# Side-chain replacements in a nanobody directed at a Bacillus transposase

The target was a transposase from Bacillus, possibly a single domain of it.

Target sequence: MKNHIKVNGKLLQTNKKWSHLRKKQKDHISNWLRREYIQFVRTHHRKPRKYEHDEIIHEVMNQIQEREIWIPYGEVKKYYVSKIGKWFRKIEGEWERQIDNNERLKALKEK

Starting nanobody, numbered sequentially along the chain: EVQLLESGGGEVQPGGSLRLSCAASGFTIEDYFMSWYRQAPGKQREWVSTIGWSGRTKYAESVKGRFTISRDNAKNTLYLQMSSLRAEDTAVYYCATPSFFGGDGSPDDVDYWGQGTLVTVKP

Predicted starting complex, target first:
Amino acid sequence: MKNHIKVNGKLLQTNKKWSHLRKKQKDHISNWLRREYIQFVRTHHRKPRKYEHDEIIHEVMNQIQEREIWIPYGEVKKYYVSKIGKWFRKIEGEWERQIDNNERLKALKEK
Amino acid sequence: EVQLLESGGGEVQPGGSLRLSCAASGFTIEDYFMSWYRQAPGKQREWVSTIGWSGRTKYAESVKGRFTISRDNAKNTLYLQMSSLRAEDTAVYYCATPSFFGGDGSPDDVDYWGQGTLVTVKP
């Protein structure tokens, strides 16, 4: 059968797209991806490298499978790549604000 | 092995300029926040400047307008352009990778340090 593969006795659509997911499913996957990304940065104090992006996505694929959501890895990765710019800019902005606040407090203490 | 190697320090007259370099190996500086710190004789190491992932920069108030942090990702090298130098800028300057979660820019919140390069501004 075209556009399908057999996994654990089920026929799964190889051409399923991110846009075919229900909103609730998209929201879950998006939140899991963002959470894993942030956790990586909090642990390593840097952006993920190329292979570490795949490690993050694979961790989330376990949660996707637990919820019995079918979506090809490539679709999840495409979404992830489209979002990581927003996520790292938000983290960078939070740190910038923290530095500004720390400099303000330092100036007050030294008066 | 992570290494940070500063260079470009030396003696300079007040009002003069120097450019410090920090060659990084064992990691890609683009993936990190990169900072300069300095330590004057008899003082604690203090934060000078940071460049973030997107190239946005922050400066300690004492150096704002006189120092410029930059990087060359292709050469994996961090720079500090110092101008209008003053006697109080005399210090050993360190390249560093700050931890996100250290708070106030304290030297206790740095993952990796360079060896340092001495800048002396003569009276």

All structures and changes in binding described here were predicted computationally, and none was measured in the laboratory.

## 1. F33L

The first mutant placed leucine at F33 in CDR1 of the nanobody, where the phenyl ring had rested against target residues E92 and W95. Predicted affinity fell sharply, and the starting design remained the incumbent.

The mutant could not be placed on the target with confidence, so its contacts were unknown. Leucine is hydrophobic but smaller than phenylalanine and lacks a flat face, which suggested that the size or aromatic character of the ring mattered beside the target's tryptophan.

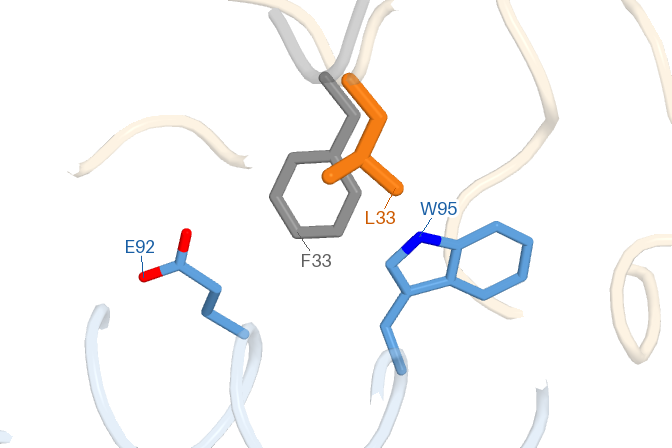
The F33L replacement beside target E92 and W95, with the old side chain in gray, the new one in orange and target residues in blue. In every panel, a dashed line is a polar contact in that particular model; the text counts only contacts that most of the models share.

## 2. G103L

G103, in CDR3, had formed a backbone hydrogen bond with target Q98 and was changed to leucine. The mutant underperformed the incumbent in silico and was set aside.

The leucine lay against target W95 and Q98, but the hydrogen bond was gone. Glycine permits backbone conformations and close approaches that other residues do not, and the added nonpolar contact probably failed to compensate for their loss.

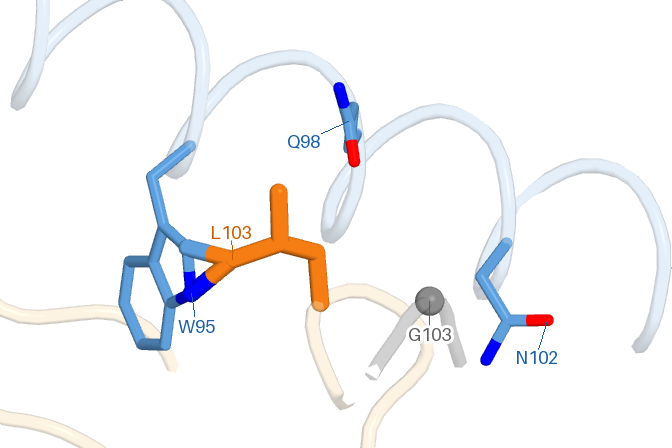
The G103L replacement with target W95, Q98 and N102.

## 3. F100V

In CDR3, F100 had contacted a hydrophobic group of target residues, V41, I91 and W95. Replacing it with valine left predicted affinity essentially unchanged, and the incumbent was retained.

The valine touched target V41 and H45 without reaching I91 or W95, while the neighbouring binder residue F101 gained a contact with target I38. This redistribution may have offset the removal of the ring.

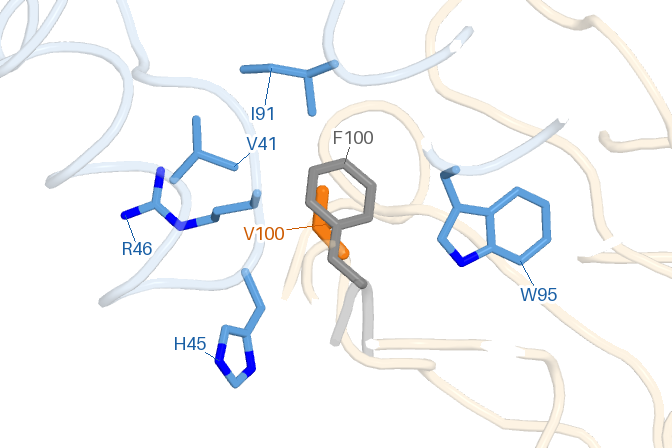
The F100V replacement among target V41, H45, R46, I91 and W95.

## 4. W53R

Arginine was substituted for W53 in CDR2. The tryptophan had sat among target V41, R46, K47, F88 and I91 and made a backbone hydrogen bond to target E92. The replacement was predicted to weaken binding severely and was not kept.

No reliable binding mode emerged. The indole had spanned both helix and loop residues of the target, and a flexible, charged side chain was probably a poor substitute on this partly nonpolar surface. Repulsion from target R46 and K47 may have added to the cost.

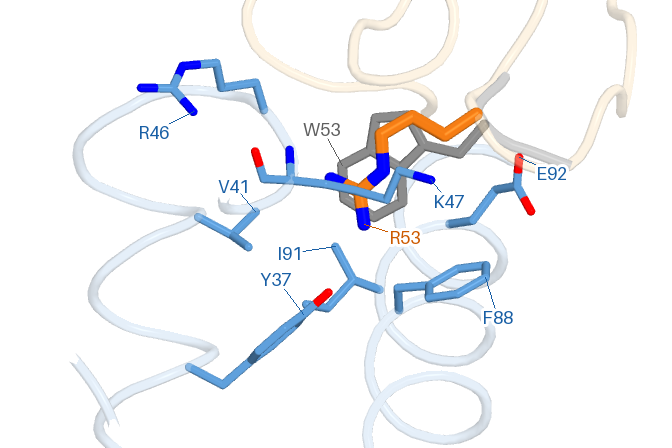
The W53R mutant laid onto the earlier design's pose, with target V41, R46, K47, F88, I91 and E92.

## 5. F33Y/F101E

This mutant combined tyrosine at F33, the CDR1 residue next to target E92 and W95, with glutamate at F101, a CDR3 residue that had leaned on target R42 and H45. It underperformed in silico by a wide margin, and neither replacement was carried forward.

The modelled complex was too uncertain to interpret. The added hydroxyl might have crowded position 33, or glutamate might have sacrificed useful ring packing despite the nearby positive charge of target R42. The two effects could not be separated.

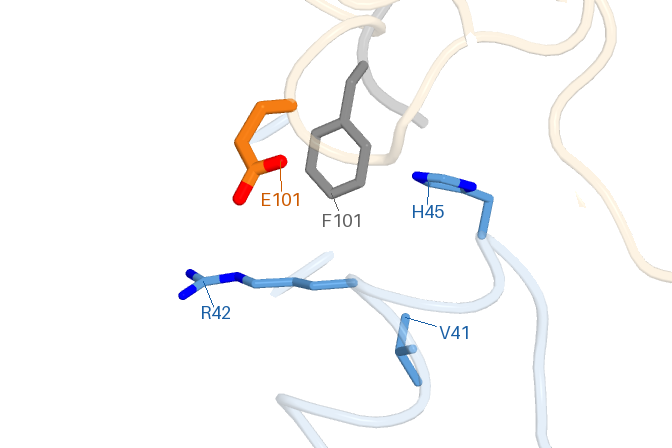
The F101E replacement with target V41, R42 and H45.

## 6. W53F

W53F put a smaller aromatic ring at the CDR2 position bordered by target V41, R46, K47, F88 and I91. Predicted affinity dropped steeply, so tryptophan stayed.

As with arginine, the nanobody had no dependable placement. Phenylalanine is uncharged, so repulsion could not account for both results. The site more likely depended on the size and shape of the whole indole.

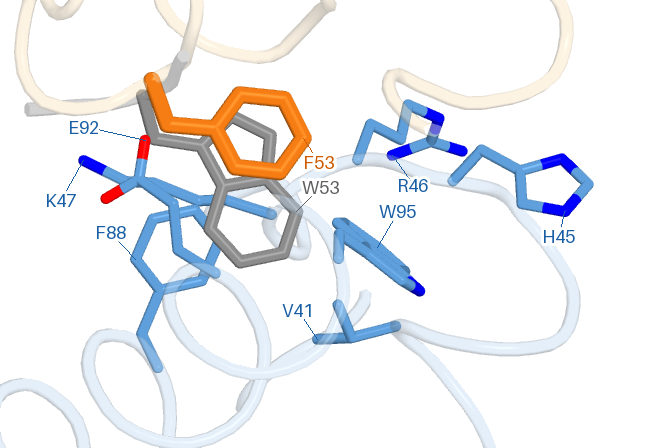
The W53F replacement with target V41, H45, R46, K47, F88, E92 and W95.

## 7. G103V

Valine was introduced at G103, the CDR3 residue whose backbone had been hydrogen bonded to target Q98. The change was expected to hurt binding, and the incumbent stood.

The valine touched target W95, and the bond to Q98 was again absent. Leucine and valine had thus made a similar exchange with a similar result, consistent with a loop that fitted best without an aliphatic side chain at this point.

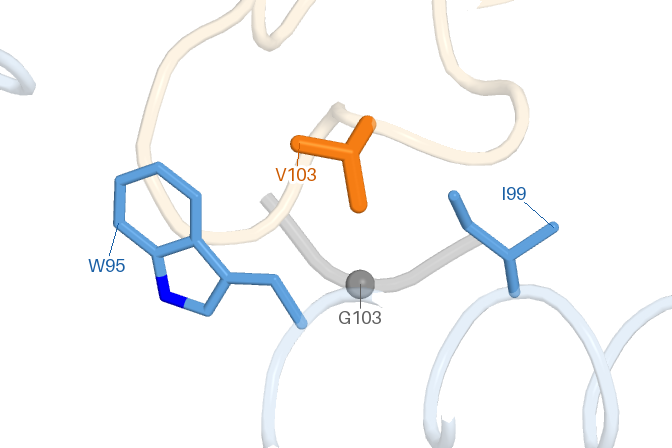
The G103V replacement near target W95 and I99, with the old binder laid onto the new pose.

## 8. W53Q

Glutamine, a neutral polar residue, took the place of binder W53, which had linked target loop residues R46 and K47 with helix residues V41, F88 and I91. The mutant greatly underperformed the incumbent in silico and was discarded.

Its position on the target could not be established. Glutamine carries a side-chain hydrogen bond donor, as tryptophan does, but little nonpolar surface. With charged, aromatic and polar substitutes all faring alike, loss of the broad indole was the simplest shared explanation.

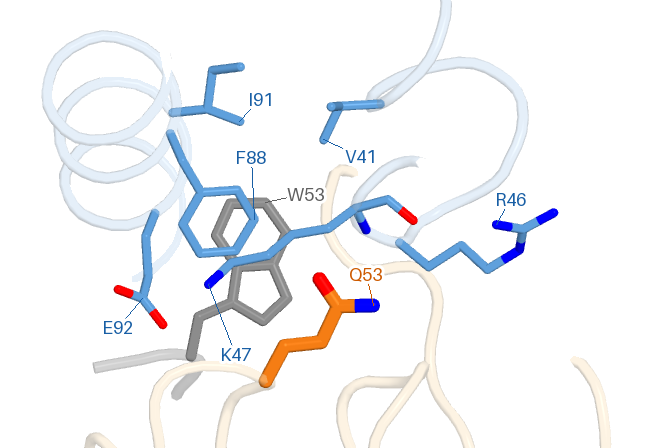
The W53Q replacement among target V41, R46, K47, F88, I91 and E92.

## 9. P98I

P98, near the beginning of CDR3, had made no persistent contact with the target. With isoleucine in its place, predicted affinity rose, and this mutant became the incumbent.

The isoleucine reached target W95, which was already in contact with binder F33, T50 and F100. Elsewhere, binder K58 added a packing contact with its salt-bridge partner, target D100. Fuller burial of the target's tryptophan was a plausible cause, although release of proline's backbone constraint could also have contributed.

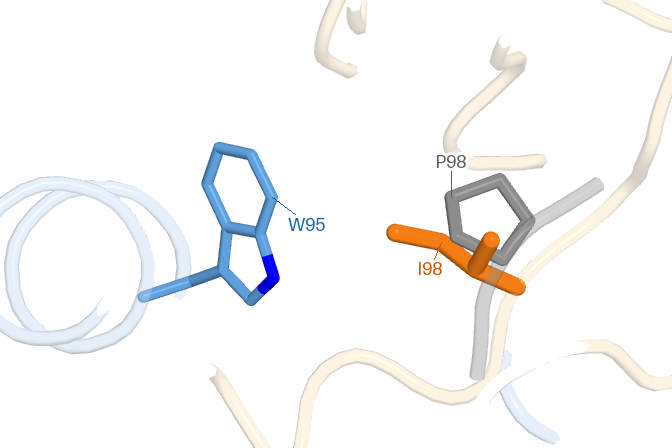
The P98I replacement beside target W95.

## 10. F100V

F100V was next made in the incumbent carrying I98, where the CDR3 phenylalanine had touched target V41, H45, I91 and W95. The mutant outperformed that design in silico and succeeded it, so P98I/F100V went forward.

The valine kept only the contact with target I91, and the contacts alone did not explain the gain. Since the same replacement had been neutral alongside P98, its effect appeared to depend on position 98. Once isoleucine lay against target W95, a smaller residue at 100 may have let the loop settle more comfortably.

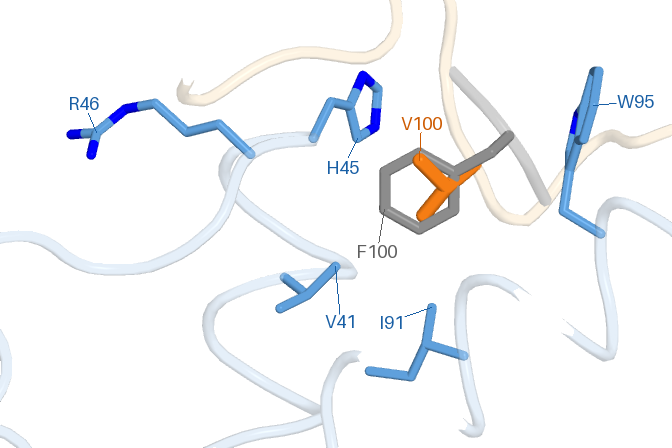
The F100V replacement with target V41, H45, R46, I91 and W95.

## 11. W53Q/F101Y

Glutamine at W53 in CDR2 was paired with tyrosine at F101 in CDR3. In the incumbent, the tryptophan had contacted target V41, R46, K47, F88, I91 and E92, and the phenylalanine had met target V41, R42 and I91. The pair was predicted to weaken binding greatly and was dropped.

No trustworthy arrangement of the complex was obtained. W53Q alone had produced a large loss in the starting design and was probably sufficient here, which left the effect of F101Y undetermined.

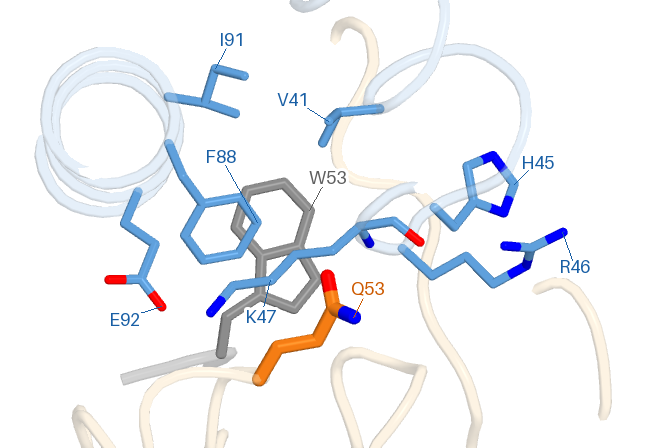
The W53Q replacement with target V41, H45, R46, K47, F88, I91 and E92.

## 12. T28Y/R56Q

T28 in CDR1, which had only grazed target R49, became tyrosine. R56 in CDR2, which had formed salt bridges with target E92 and E96, became glutamine. Predicted affinity fell far below that of the incumbent, which was retained.

The prediction was too uncertain to assign new contacts. Glutamine cannot supply the positive charge that had complemented the target's glutamates, offering a likely explanation, but this mutant alone could not exclude a role for the tyrosine.

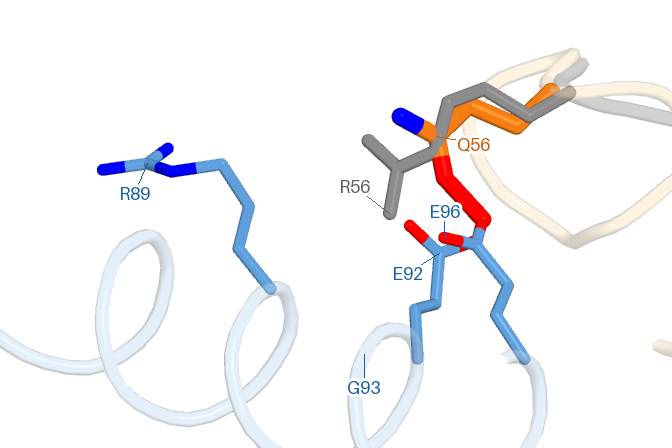
The R56Q replacement with target R89, E92, G93 and E96.

## 13. T28Y/G52L

Here T28Y was combined with leucine at G52 in CDR2. Both original residues had been at the margins of contact, the threonine with target R49 and the glycine with target E92. Together the replacements were predicted to strengthen binding, and both entered the incumbent.

The tyrosine lay against target R49, and the leucine against target E92, W95 and E96. Binder D31 gained a salt bridge with target K47, and binder V100 gained contacts with target V41 and H45, while binder K58 lost its packing against target D100.

Aromatic rings pair well with arginine, and leucine could cover more of target W95, so either replacement might have been responsible. The tolerance of tyrosine here also pointed to R56Q as the likelier source of the preceding loss.

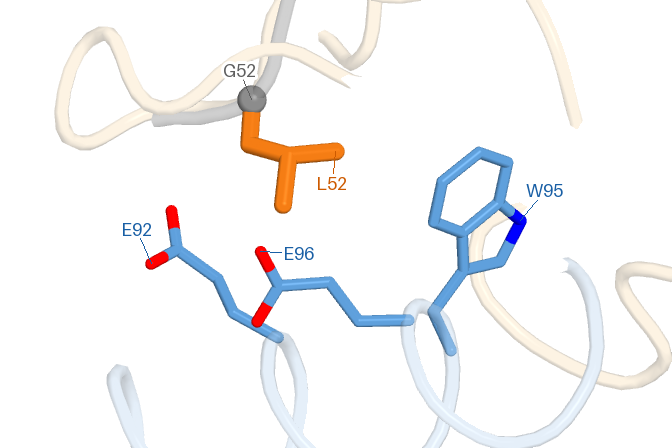
The G52L replacement beside target E92, W95 and E96.

## 14. S54K/K58F

Two CDR2 residues were changed, S54 to lysine and K58 to phenylalanine. The serine had made backbone and side-chain hydrogen bonds to target E92. The original lysine had run along target W95, E96 and I99 and formed a salt bridge with target D100. This mutant underperformed heavily in silico and was not adopted.

K54 touched target F88 and E92, keeping the backbone hydrogen bond but not the side-chain one. F58 still met target W95 and E96 but had no contact with I99 or bridge to D100. Binder D31 also lost its bridge to target K47, and binder L52 its contact with target E96. The missing polar interactions probably outweighed the new packing, although neither replacement was tested alone.

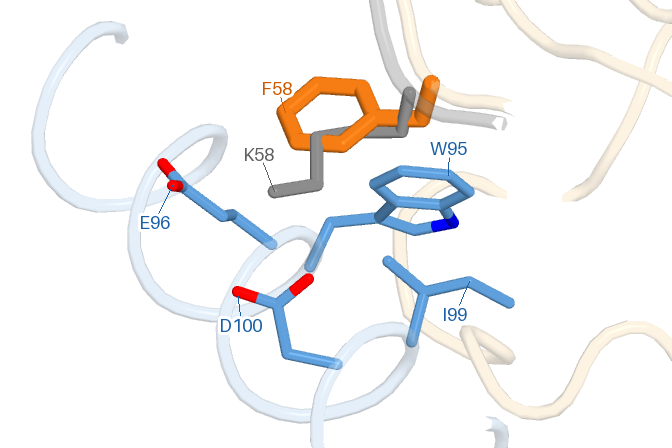
The K58F replacement with target W95, E96, I99 and D100.

## 15. D104G

D104 in CDR3, which had made a backbone hydrogen bond to target N102, was reduced to glycine. The mutant performed on a par with the incumbent in silico and did not displace it.

The hydrogen bond persisted, and binder G103 formed another backbone bond to the same target residue. The aspartate side chain therefore seemed to contribute little, as would be expected for a contact made through the main chain.

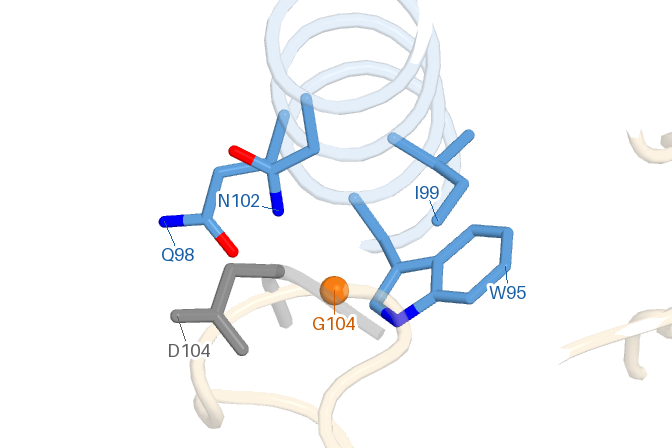
The D104G replacement with target W95, Q98, I99 and N102.

## 16. I98L/D104L

Leucine replaced two CDR3 residues: I98, which had rested on target W95, and D104, the backbone partner of target N102. Predicted affinity stayed about level, and the incumbent was kept.

Both interactions survived. Barring effects that cancelled, position 98 appeared to accept either aliphatic isomer, and position 104 again seemed indifferent to its side chain.

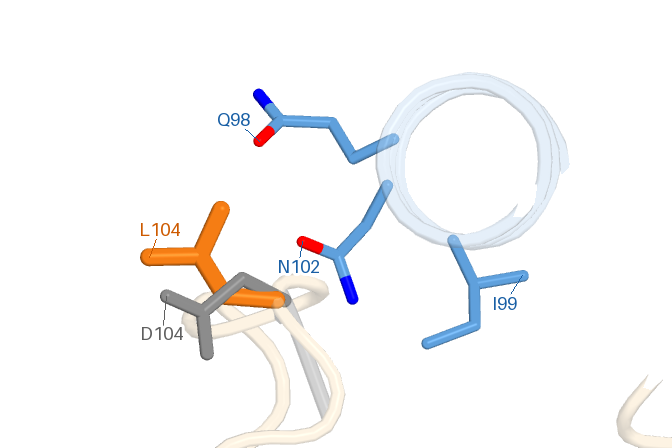
The D104L replacement with target Q98, I99 and N102.

## The best design and the preferences of the target

The best design overall was mutant 13, which carried T28Y/G52L/P98I/F100V. It far outperformed the starting nanobody in silico, and its interface was predicted with confidence.

Final sequence: EVQLLESGGGEVQPGGSLRLSCAASGFYIEDYFMSWYRQAPGKQREWVSTILWSGRTKYAESVKGRFTISRDNAKNTLYLQMSSLRAEDTAVYYCATISVFGGDGSPDDVDYWGQGTLVTVKP

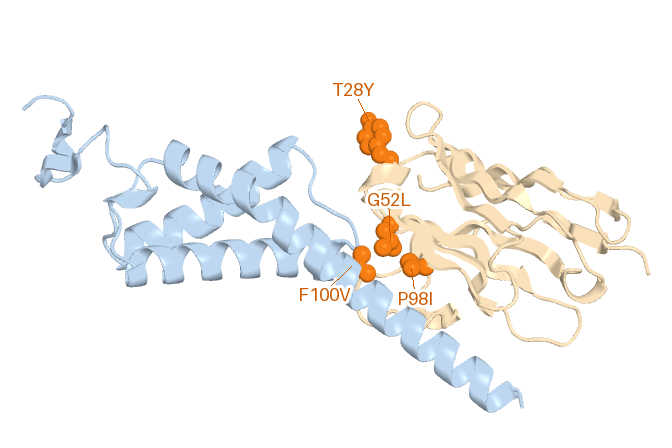
The whole final complex, with the target in pale blue, the binder in pale orange and side chains that differ from the start as orange spheres.

The predictions favored a binder that surrounded target W95 with nonpolar surface. In the best design, binder F33, L52 and I98 did so alongside W47, T50 and K58. Phenylalanine was preferred to leucine at 33, and an aliphatic residue to proline at 98. With I98 present, valine was preferred to phenylalanine at 100. Leucine at 52 and tyrosine at 28, the latter against target R49, were supported as a pair.

Binder W53 appeared to anchor the adjacent surface formed by target V41, R46, K47, F88 and I91, and none of its tested substitutes was tolerated. The acidic target residues E92, E96 and D100 seemed best served by a small hydrogen-bonding residue at binder position 54 and positive charges at 56 and 58. That evidence came from double mutants, as did the case for keeping a ring at 101.

The predictions argued against shrinking W53 or making it polar, removing the ring at 33, neutralizing the basic CDR2 residues, or placing branched side chains at G103. Binder position 104, which met the target through its backbone, left the most apparent freedom in the choice of side chain.